Biochemist: The target is the bacterial endoribonuclease YoeB: MGYKLKFSKYALKDAKRLEECGLDKKAKEILKILKENPYQNPPPYEKLKGNLRGKLSRRINIQHRIIYEVLDEEKIVKIYRMWTHYK

The starting binder is an antibody Fv: VH: QVQLVQSGAEVKKPGSSVKVSCKASGGSFDIYLYSWVRQAPGQGLEWMGGIFPLFGYKNYAQKFQGRVTITADESTSTAYMELSSLRSEDTAVYYCARLNNHGDDFTMDVWGKGTTVTVSS VL: QSVLTQPPSVSAAPGQKVTISCSGSSSNIDSDEVSWYQQLPGTAPKLLIYDDSSRPSGIPDRFSGSKSGTSATLGITGLQTGDEADYYCGTLDLDEVGIFVFGGGTKLTVL

Folding the sequences together gives this model.
Amino acid sequence: MGYKLKFSKYALKDAKRLEECGLDKKAKEILKILKENPYQNPPPYEKLKGNLRGKLSRRINIQHRIIYEVLDEEKIVKIYRMWTHYK
Amino acid sequence: QVQLVQSGAEVKKPGSSVKVSCKASGGSFDIYLYSWVRQAPGQGLEWMGGIFPLFGYKNYAQKFQGRVTITADESTSTAYMELSSLRSEDTAVYYCARLNNHGDDFTMDVWGKGTTVTVSS
Amino acid sequence: QSVLTQPPSVSAAPGQKVTISCSGSSSNIDSDEVSWYQQLPGTAPKLLIYDDSSRPSGIPDRFSGSKSGTSATLGITGLQTGDEADYYCGTLDLDEVGIFVFGGGTKLTVL
């Protein structure tokens, strides 16, 4: 019962950055929610639009988000990014 | 400076299981992905699966799904690979390797020395 | 399923140049960076080339990598007897998140 997480190459890279700036613990808390119920509310999530339609977003802090897709039939949450400031 | 120290050689009977350890030293453990790669005598490298301890992410190659279990213990900086229902064709050297990002690439930049597992009837 | 194809063996004399090919598909080599690994006899593999063409510290510049489309190439110039080893290409497979694939390996003989 629950979901298996799969990480994109870019999400794995983002995870290392999060650890370096001390945000890994917050990211872990969100990922635990995604494993249990990716639709859990609260805490809130956003449905993304445009070219990211079909993906969901949860805030790590004011700057960074976890962007993911839920493959309900497979019971997989695909983590695309965990970092939203790339400059 | 990072080293991966693997457990010693094993001799096993068909149908049994083996669990190989891989202790990381000289740096952080949980922020890297650790892979298990085997090599049968005279054969090439074969990726078996990996674990990312920080987030508990793991994935296995299709060939080994159902027989392999990969785990990590952050408190001892040690990754484990357990292979069950052993057969003679599982006789191989089992390597652990650290995946790290170099630039935009993920590569196996640090390797253990390998653990020889011999399965004989 | 993605398969990386390498020639089983290559050979050349000391001082010569050799190339080792790695052929893949649009789901791996074309879409992801290639790394190369050297395995000297009786030892664990070591990273030789990353990010298609970059060398880690300690790897001499006579080792080079390149990629075009679904094919990658390892080049070795000024061959030495100590280069006699097995060489593997590797990459992430874009069809499977977190899956790594190796080529079948190429045995280099220096005659």

Where does it sit?

Structural biologist: On a lysine-rich surface spanning helical residues such as Lys9, Leu12, Lys13, Lys16, Glu19 and Lys28, and the strand from Lys4 to Phe7. Every structure and outcome here is computed, not measured. Antibody numbering runs sequentially along each chain.

Biochemist: Heavy-chain Tyr32 and Gly103 graze target Lys16 and Lys13, respectively. True or false: p.Tyr32Trp/p.Gly103Gln is predicted to favor binding over the starting design.

Structural biologist: False; it is predicted to disfavor binding strongly. The variant has no reliable placement. Both replacements add bulk, so crowding is possible, but their effects cannot be separated.

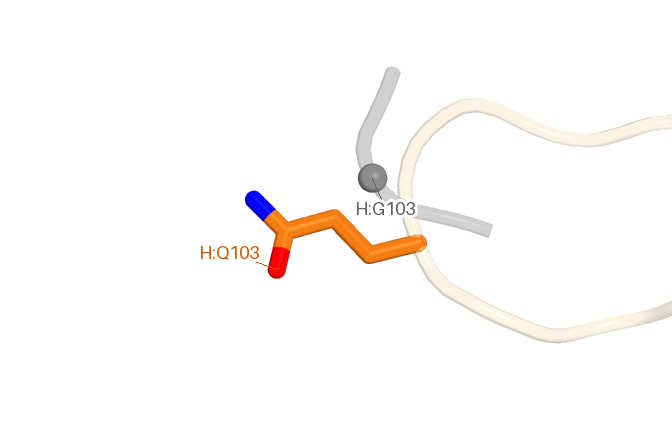
Heavy-chain p.Gly103Gln, with the old side chain gray and the new orange; target residues, blue in other close-ups, are too distant to be drawn. Here and below, any dashes link polar atoms that lie close in one sampled model; the text goes by what most predictions agree on, which may be fewer bonds.

Biochemist: Heavy-chain Ile31 rests against target Glu19, and heavy-chain Lys58 brushes target Lys4. Should p.Ile31Lys/p.Lys58Pro keep, gain or lose binding?

Structural biologist: It is predicted to lose binding, and its position is uncertain. Lysine could in principle pair with Glu19, but the isoleucine packing goes, and proline may strain CDR-H2.

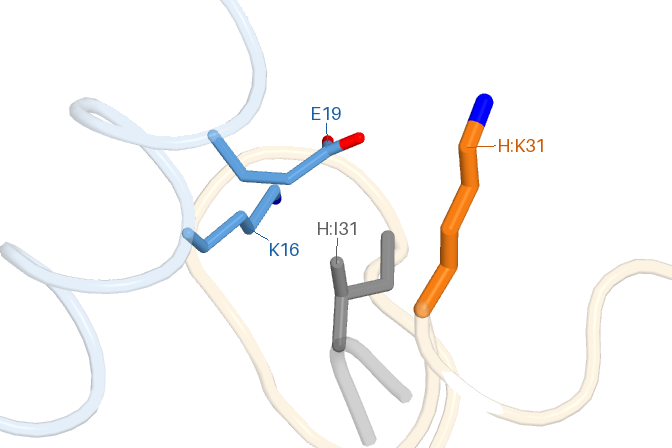
Heavy-chain p.Ile31Lys with target Lys16 and Glu19.

Biochemist: Heavy-chain Asn100 hydrogen-bonds to target Lys16, which Tyr32 skims. Is it correct that heavy-chain p.Tyr32Arg/p.Asn100Leu outperforms the current lead?

Structural biologist: Incorrect; it is predicted to underperform badly, with no dependable complex. Arginine may repel Lys16, and leucine's side chain cannot accept its hydrogen bond.

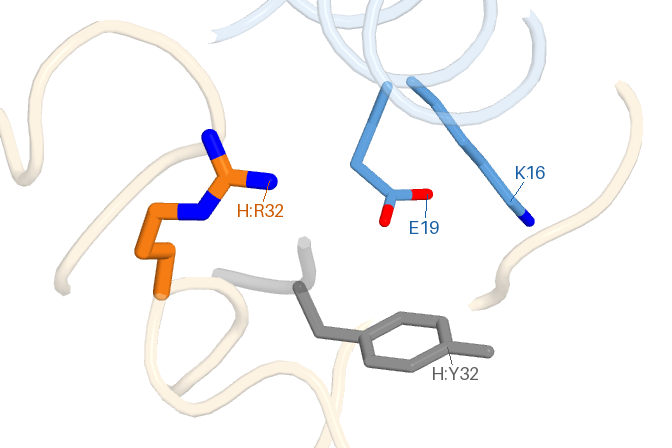
Heavy-chain p.Tyr32Arg, overlaid on the earlier design's pose, with target Lys16 and Glu19.

Biochemist: Heavy-chain Asn101 lies against target Lys13 and hydrogen-bonds to Lys16; light-chain Asp32 forms a salt bridge with target Lys9. Should I prioritize heavy-chain p.Asn101Tyr with light-chain p.Asp32Trp?

Structural biologist: No; predicted binding falls. The arrangement is unresolved, but trading small polar lysine partners for large rings plausibly suits this surface poorly.

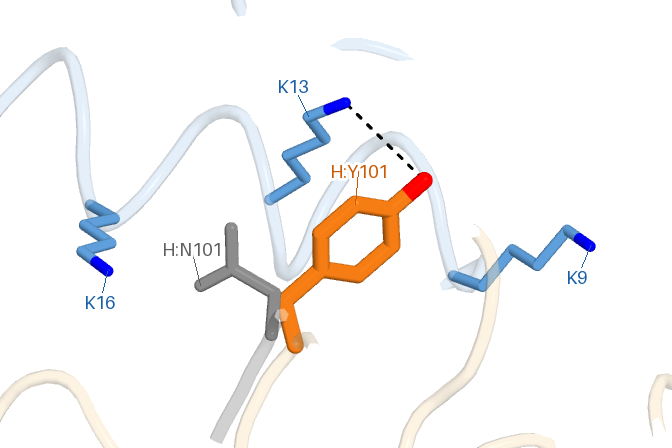
Heavy-chain p.Asn101Tyr with target Lys9, Lys13 and Lys16.

Biochemist: Heavy-chain Phe106 nestles against target Lys9, Leu12 and Lys13. Is heavy-chain p.Phe106Val with light-chain p.Asp32Ile, again at that salt bridge, predicted to be the better binder?

Structural biologist: No, it is predicted to be far worse, and cannot be placed with confidence. Valine probably covers less of Leu12 and the lysine stems, while isoleucine cannot pair with a charge. Either could matter.

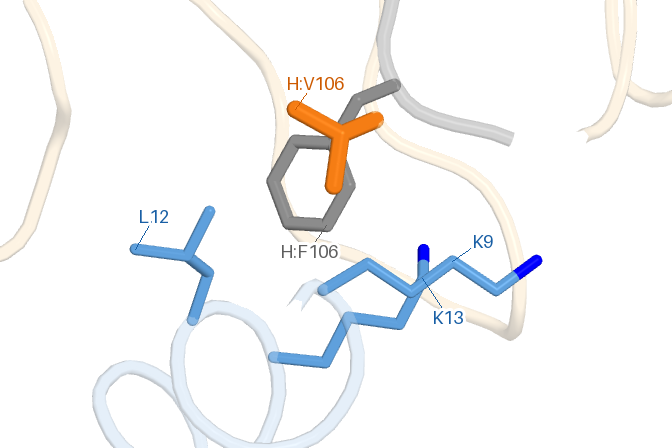
Heavy-chain p.Phe106Val with target Lys9, Leu12 and Lys13.

Biochemist: Heavy-chain Leu54 touches target Asp24, and its backbone hydrogen-bonds to target Lys28. Does p.Leu54Ala hurt or help?

Structural biologist: Neither, by prediction. The backbone bond survives, although the Asp24 contact goes and neighboring Phe55 loses touch with target Ala27 and Met82. The leucine side chain seems dispensable, so we keep the current lead.

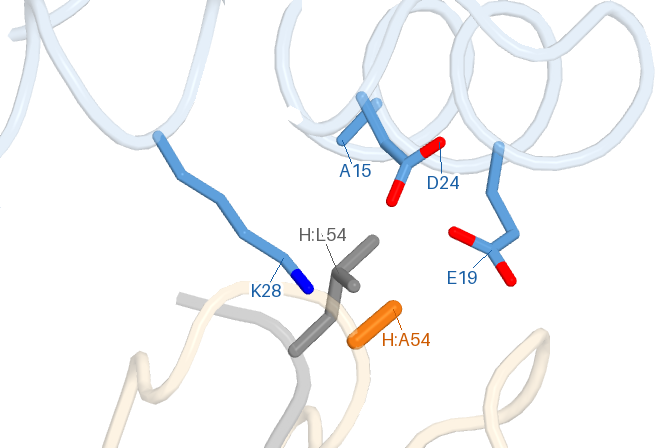
Heavy-chain p.Leu54Ala with target Ala15, Glu19, Asp24 and Lys28.

Biochemist: Heavy-chain Tyr57 lies along target Leu5, Lys6 and Phe7. True or false: p.Tyr57Glu would favor binding.

Structural biologist: False; it is expected to disfavor it. No trustworthy pose emerges. Despite the nearby lysines, an acid is probably a poor substitute for a ring against Phe7.

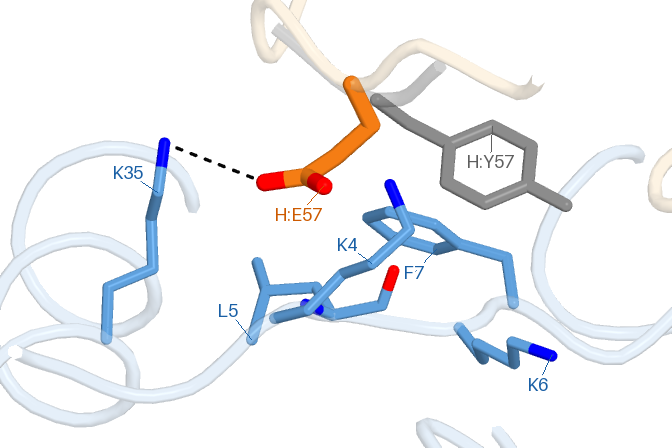
Heavy-chain p.Tyr57Glu with target Lys4, Leu5, Lys6, Phe7 and Lys35.

Biochemist: Heavy-chain Phe55 contacts target Phe7, Ala15, Ala27, Lys28, Leu31 and Met82. What do you expect from p.Phe55Arg/p.Tyr57Phe, which also alters that strand-facing tyrosine?

Structural biologist: A large predicted loss of binding, with no settled orientation. I suspect the arginine, which brings charge to a mostly hydrophobic pocket, though this pair cannot prove it.

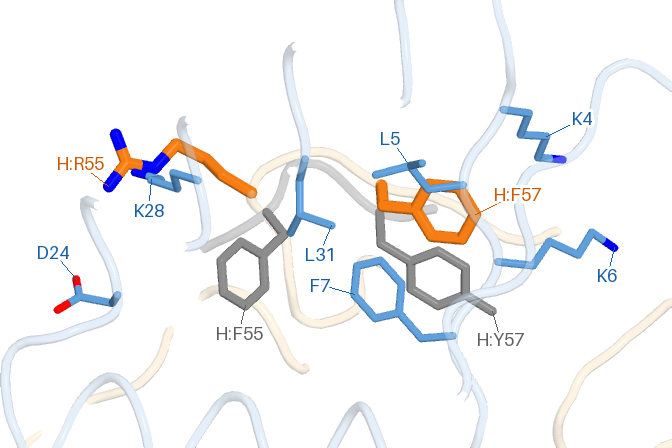
Heavy-chain p.Phe55Arg/p.Tyr57Phe, overlaid on the earlier design's pose, with target residues including Phe7, Lys28 and Leu31.

Biochemist: Heavy-chain Phe52 covers target Leu12 and Ala15; light-chain Gly98 makes no consistent contact. Does heavy-chain p.Phe52Asp with light-chain p.Gly98Phe outperform the current lead?

Structural biologist: It is predicted to underperform by a wide margin, and the docking is doubtful. Aspartate would set charge against a nonpolar patch, and phenylalanine might crowd CDR-L3.

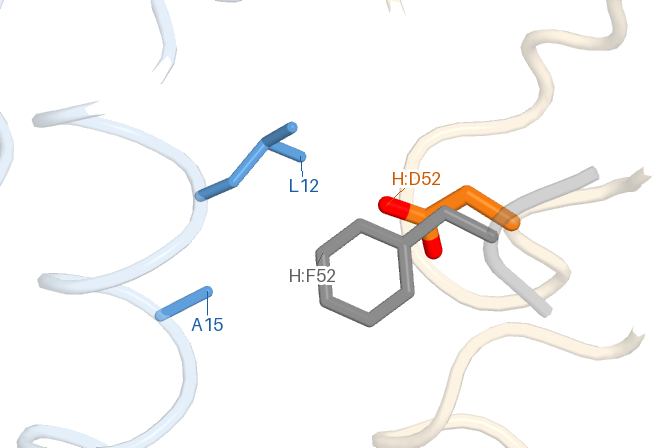
Heavy-chain p.Phe52Asp with target Leu12 and Ala15.

Biochemist: Heavy-chain Leu33 only just reaches target Leu12. Should I prioritize p.Leu33Glu?

Structural biologist: No; predicted binding drops sharply, leaving no credible pose. That faint contact hardly explains so much, but burying a carboxylate beside Leu12 could be costly.

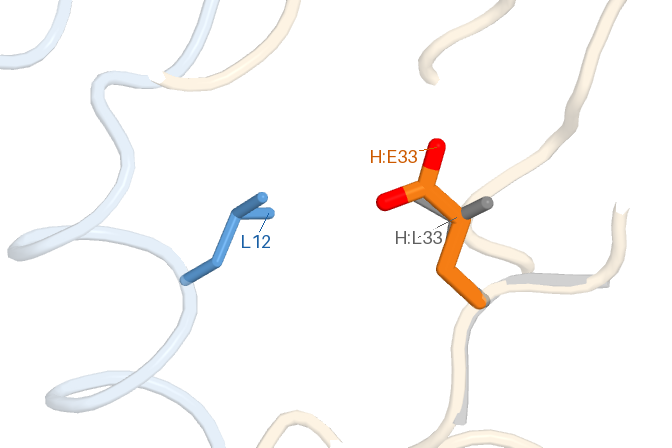
Heavy-chain p.Leu33Glu, overlaid on the earlier design's pose, with target Leu12.

Biochemist: Back to heavy-chain Tyr57 on the target strand and Asn100 at target Lys16. Is p.Tyr57Trp/p.Asn100Gln predicted to be better?

Structural biologist: No, comparable, so it is not carried forward. Tryptophan hydrogen-bonds to the target Leu5 backbone and meets Leu5, Phe7 and Leu12, while glutamine makes no lasting contact. Gain and loss may cancel.

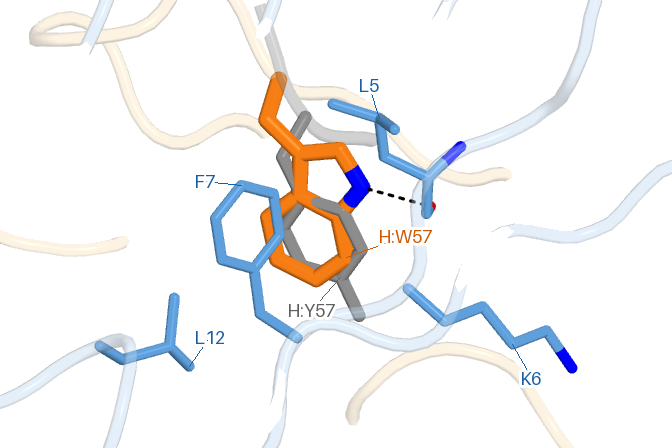
Heavy-chain p.Tyr57Trp with target Leu5, Lys6, Phe7 and Leu12.

Biochemist: Light-chain Glu96 has no stable target contact. Does light-chain p.Glu96Asp, together with heavy-chain p.Tyr57His on the strand, hurt or help?

Structural biologist: It is predicted to help, and becomes the current lead. His57 retains only the target Phe7 contact, but Asp96 lies against target Lys6 and hydrogen-bonds to the Phe7 backbone. Light-chain Val97 adds a backbone-to-backbone bond with Phe7 and reaches target Lys9 and Leu12, while light-chain Leu92 leaves Lys9. CDR-L3 seems better seated, though neither replacement can take sole credit.

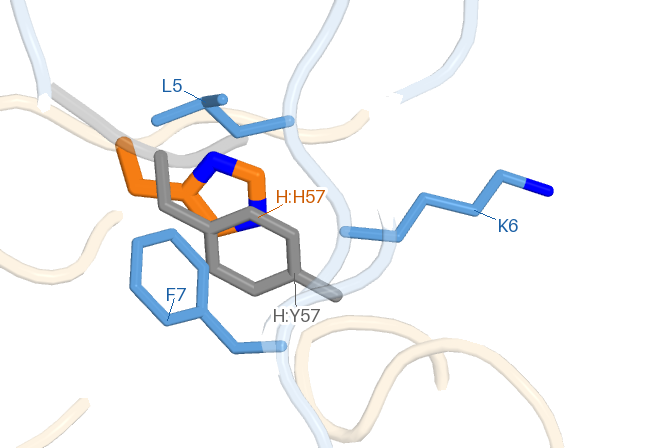
Heavy-chain p.Tyr57His with target Leu5, Lys6 and Phe7.

Biochemist: Take heavy-chain Phe55 again, in its pocket. True or false: p.Phe55Ile would favor binding over this lead.

Structural biologist: False; predicted binding weakens. Isoleucine touches target Leu5, Phe7 and Leu31, but misses Ala15, Ala27, Lys28 and Met82. Hydrophobicity alone seems insufficient without the ring's breadth.

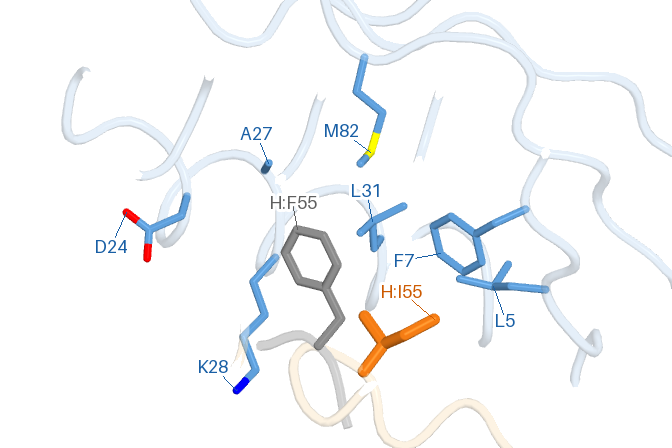
Heavy-chain p.Phe55Ile with target residues including Leu5, Phe7, Leu31 and Met82.

Biochemist: Heavy-chain Asp30 sits near target Glu19, another acid. Should p.Asp30Lys keep, gain or lose binding?

Structural biologist: It is predicted to gain a great deal, and becomes the current lead. Lys30 lies against Glu19 and forms a salt bridge, probably turning repulsion into attraction. Light-chain Val97 also picks up packing against target Phe7.

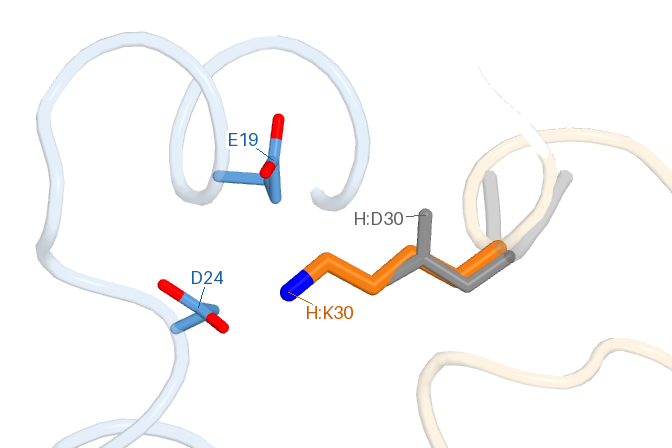
Heavy-chain p.Asp30Lys with target Glu19 and Asp24.

Biochemist: Heavy-chain His102 makes no persistent target contact. Is it correct that p.His102Ser outperforms the current lead?

Structural biologist: Incorrect; predicted performance is on par. Serine merely brushes target Lys13, suggesting a peripheral position, and the lead stays.

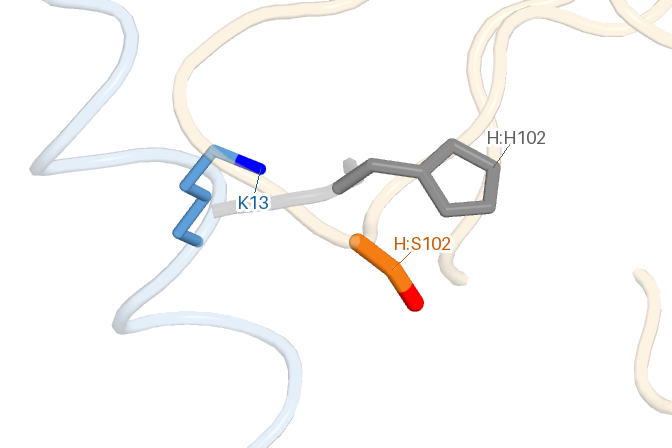
Heavy-chain p.His102Ser with target Lys13.

Biochemist: Neither heavy-chain Gly56 nor light-chain Leu92 now touches the target consistently. Should I prioritize heavy-chain p.Gly56Asp with light-chain p.Leu92Ile?

Structural biologist: Yes; predicted binding rises, and both are carried forward. Ile92 rests against target Lys9, Asp56 finds no regular partner, and light-chain Asp95 loses a salt bridge to target Lys6. The new packing or added negative charge may help, but the contacts do not settle it.

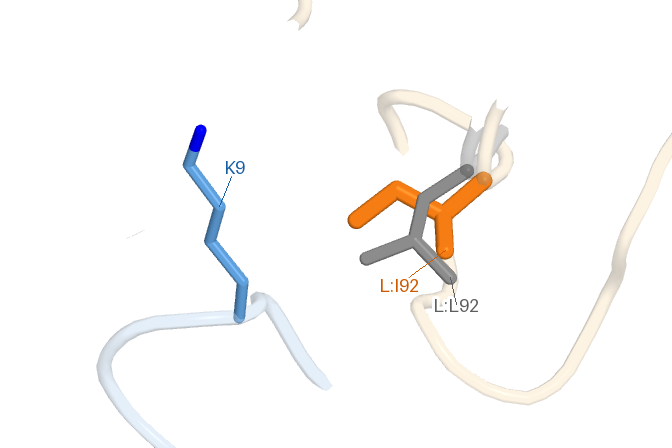
Light-chain p.Leu92Ile with target Lys9.

Biochemist: Which design is best overall?

Structural biologist: That one, with heavy-chain p.Asp30Lys/p.Gly56Asp/p.Tyr57His and light-chain p.Leu92Ile/p.Glu96Asp. It is predicted to bind far better than the start, through a confidently modeled interface: VH: QVQLVQSGAEVKKPGSSVKVSCKASGGSFKIYLYSWVRQAPGQGLEWMGGIFPLFDHKNYAQKFQGRVTITADESTSTAYMELSSLRSEDTAVYYCARLNNHGDDFTMDVWGKGTTVTVSS VL: QSVLTQPPSVSAAPGQKVTISCSGSSSNIDSDEVSWYQQLPGTAPKLLIYDDSSRPSGIPDRFSGSKSGTSATLGITGLQTGDEADYYCGTIDLDDVGIFVFGGGTKLTVL

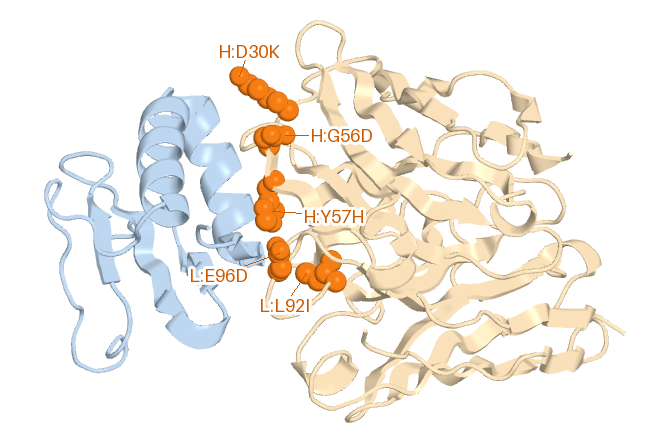
The whole final complex, target pale blue and binder pale orange, with side chains that differ from the start as orange spheres.

Biochemist: So what does this target want?

Structural biologist: The predictions favor a hydrophobic center: heavy-chain Phe55 in the pocket by target Phe7 and Leu31, heavy-chain Leu33, Phe52 and Phe106 around target Leu12, and an aromatic ring at heavy-chain 57. Light-chain Asp96 and Val97 hold the target Phe7 backbone.

Around that center, they favor complementary partners. Heavy-chain Lys30 meets target Glu19, the clearest single gain. Light-chain Asp32 and Glu33 pair with target Lys9, light-chain Asp95 with Lys78, and heavy-chain Asp104 with Lys13, while heavy-chain Asn100 and Asn101 hydrogen-bond to Lys16. Heavy-chain 54 and 102 tolerate smaller residues.

They argue against charge in the hydrophobic center, a smaller side chain at heavy-chain 55, and an acid beside target Glu19. Replacing the lysines' polar partners with hydrophobic residues also looks unfavorable, though that evidence comes only from paired replacements.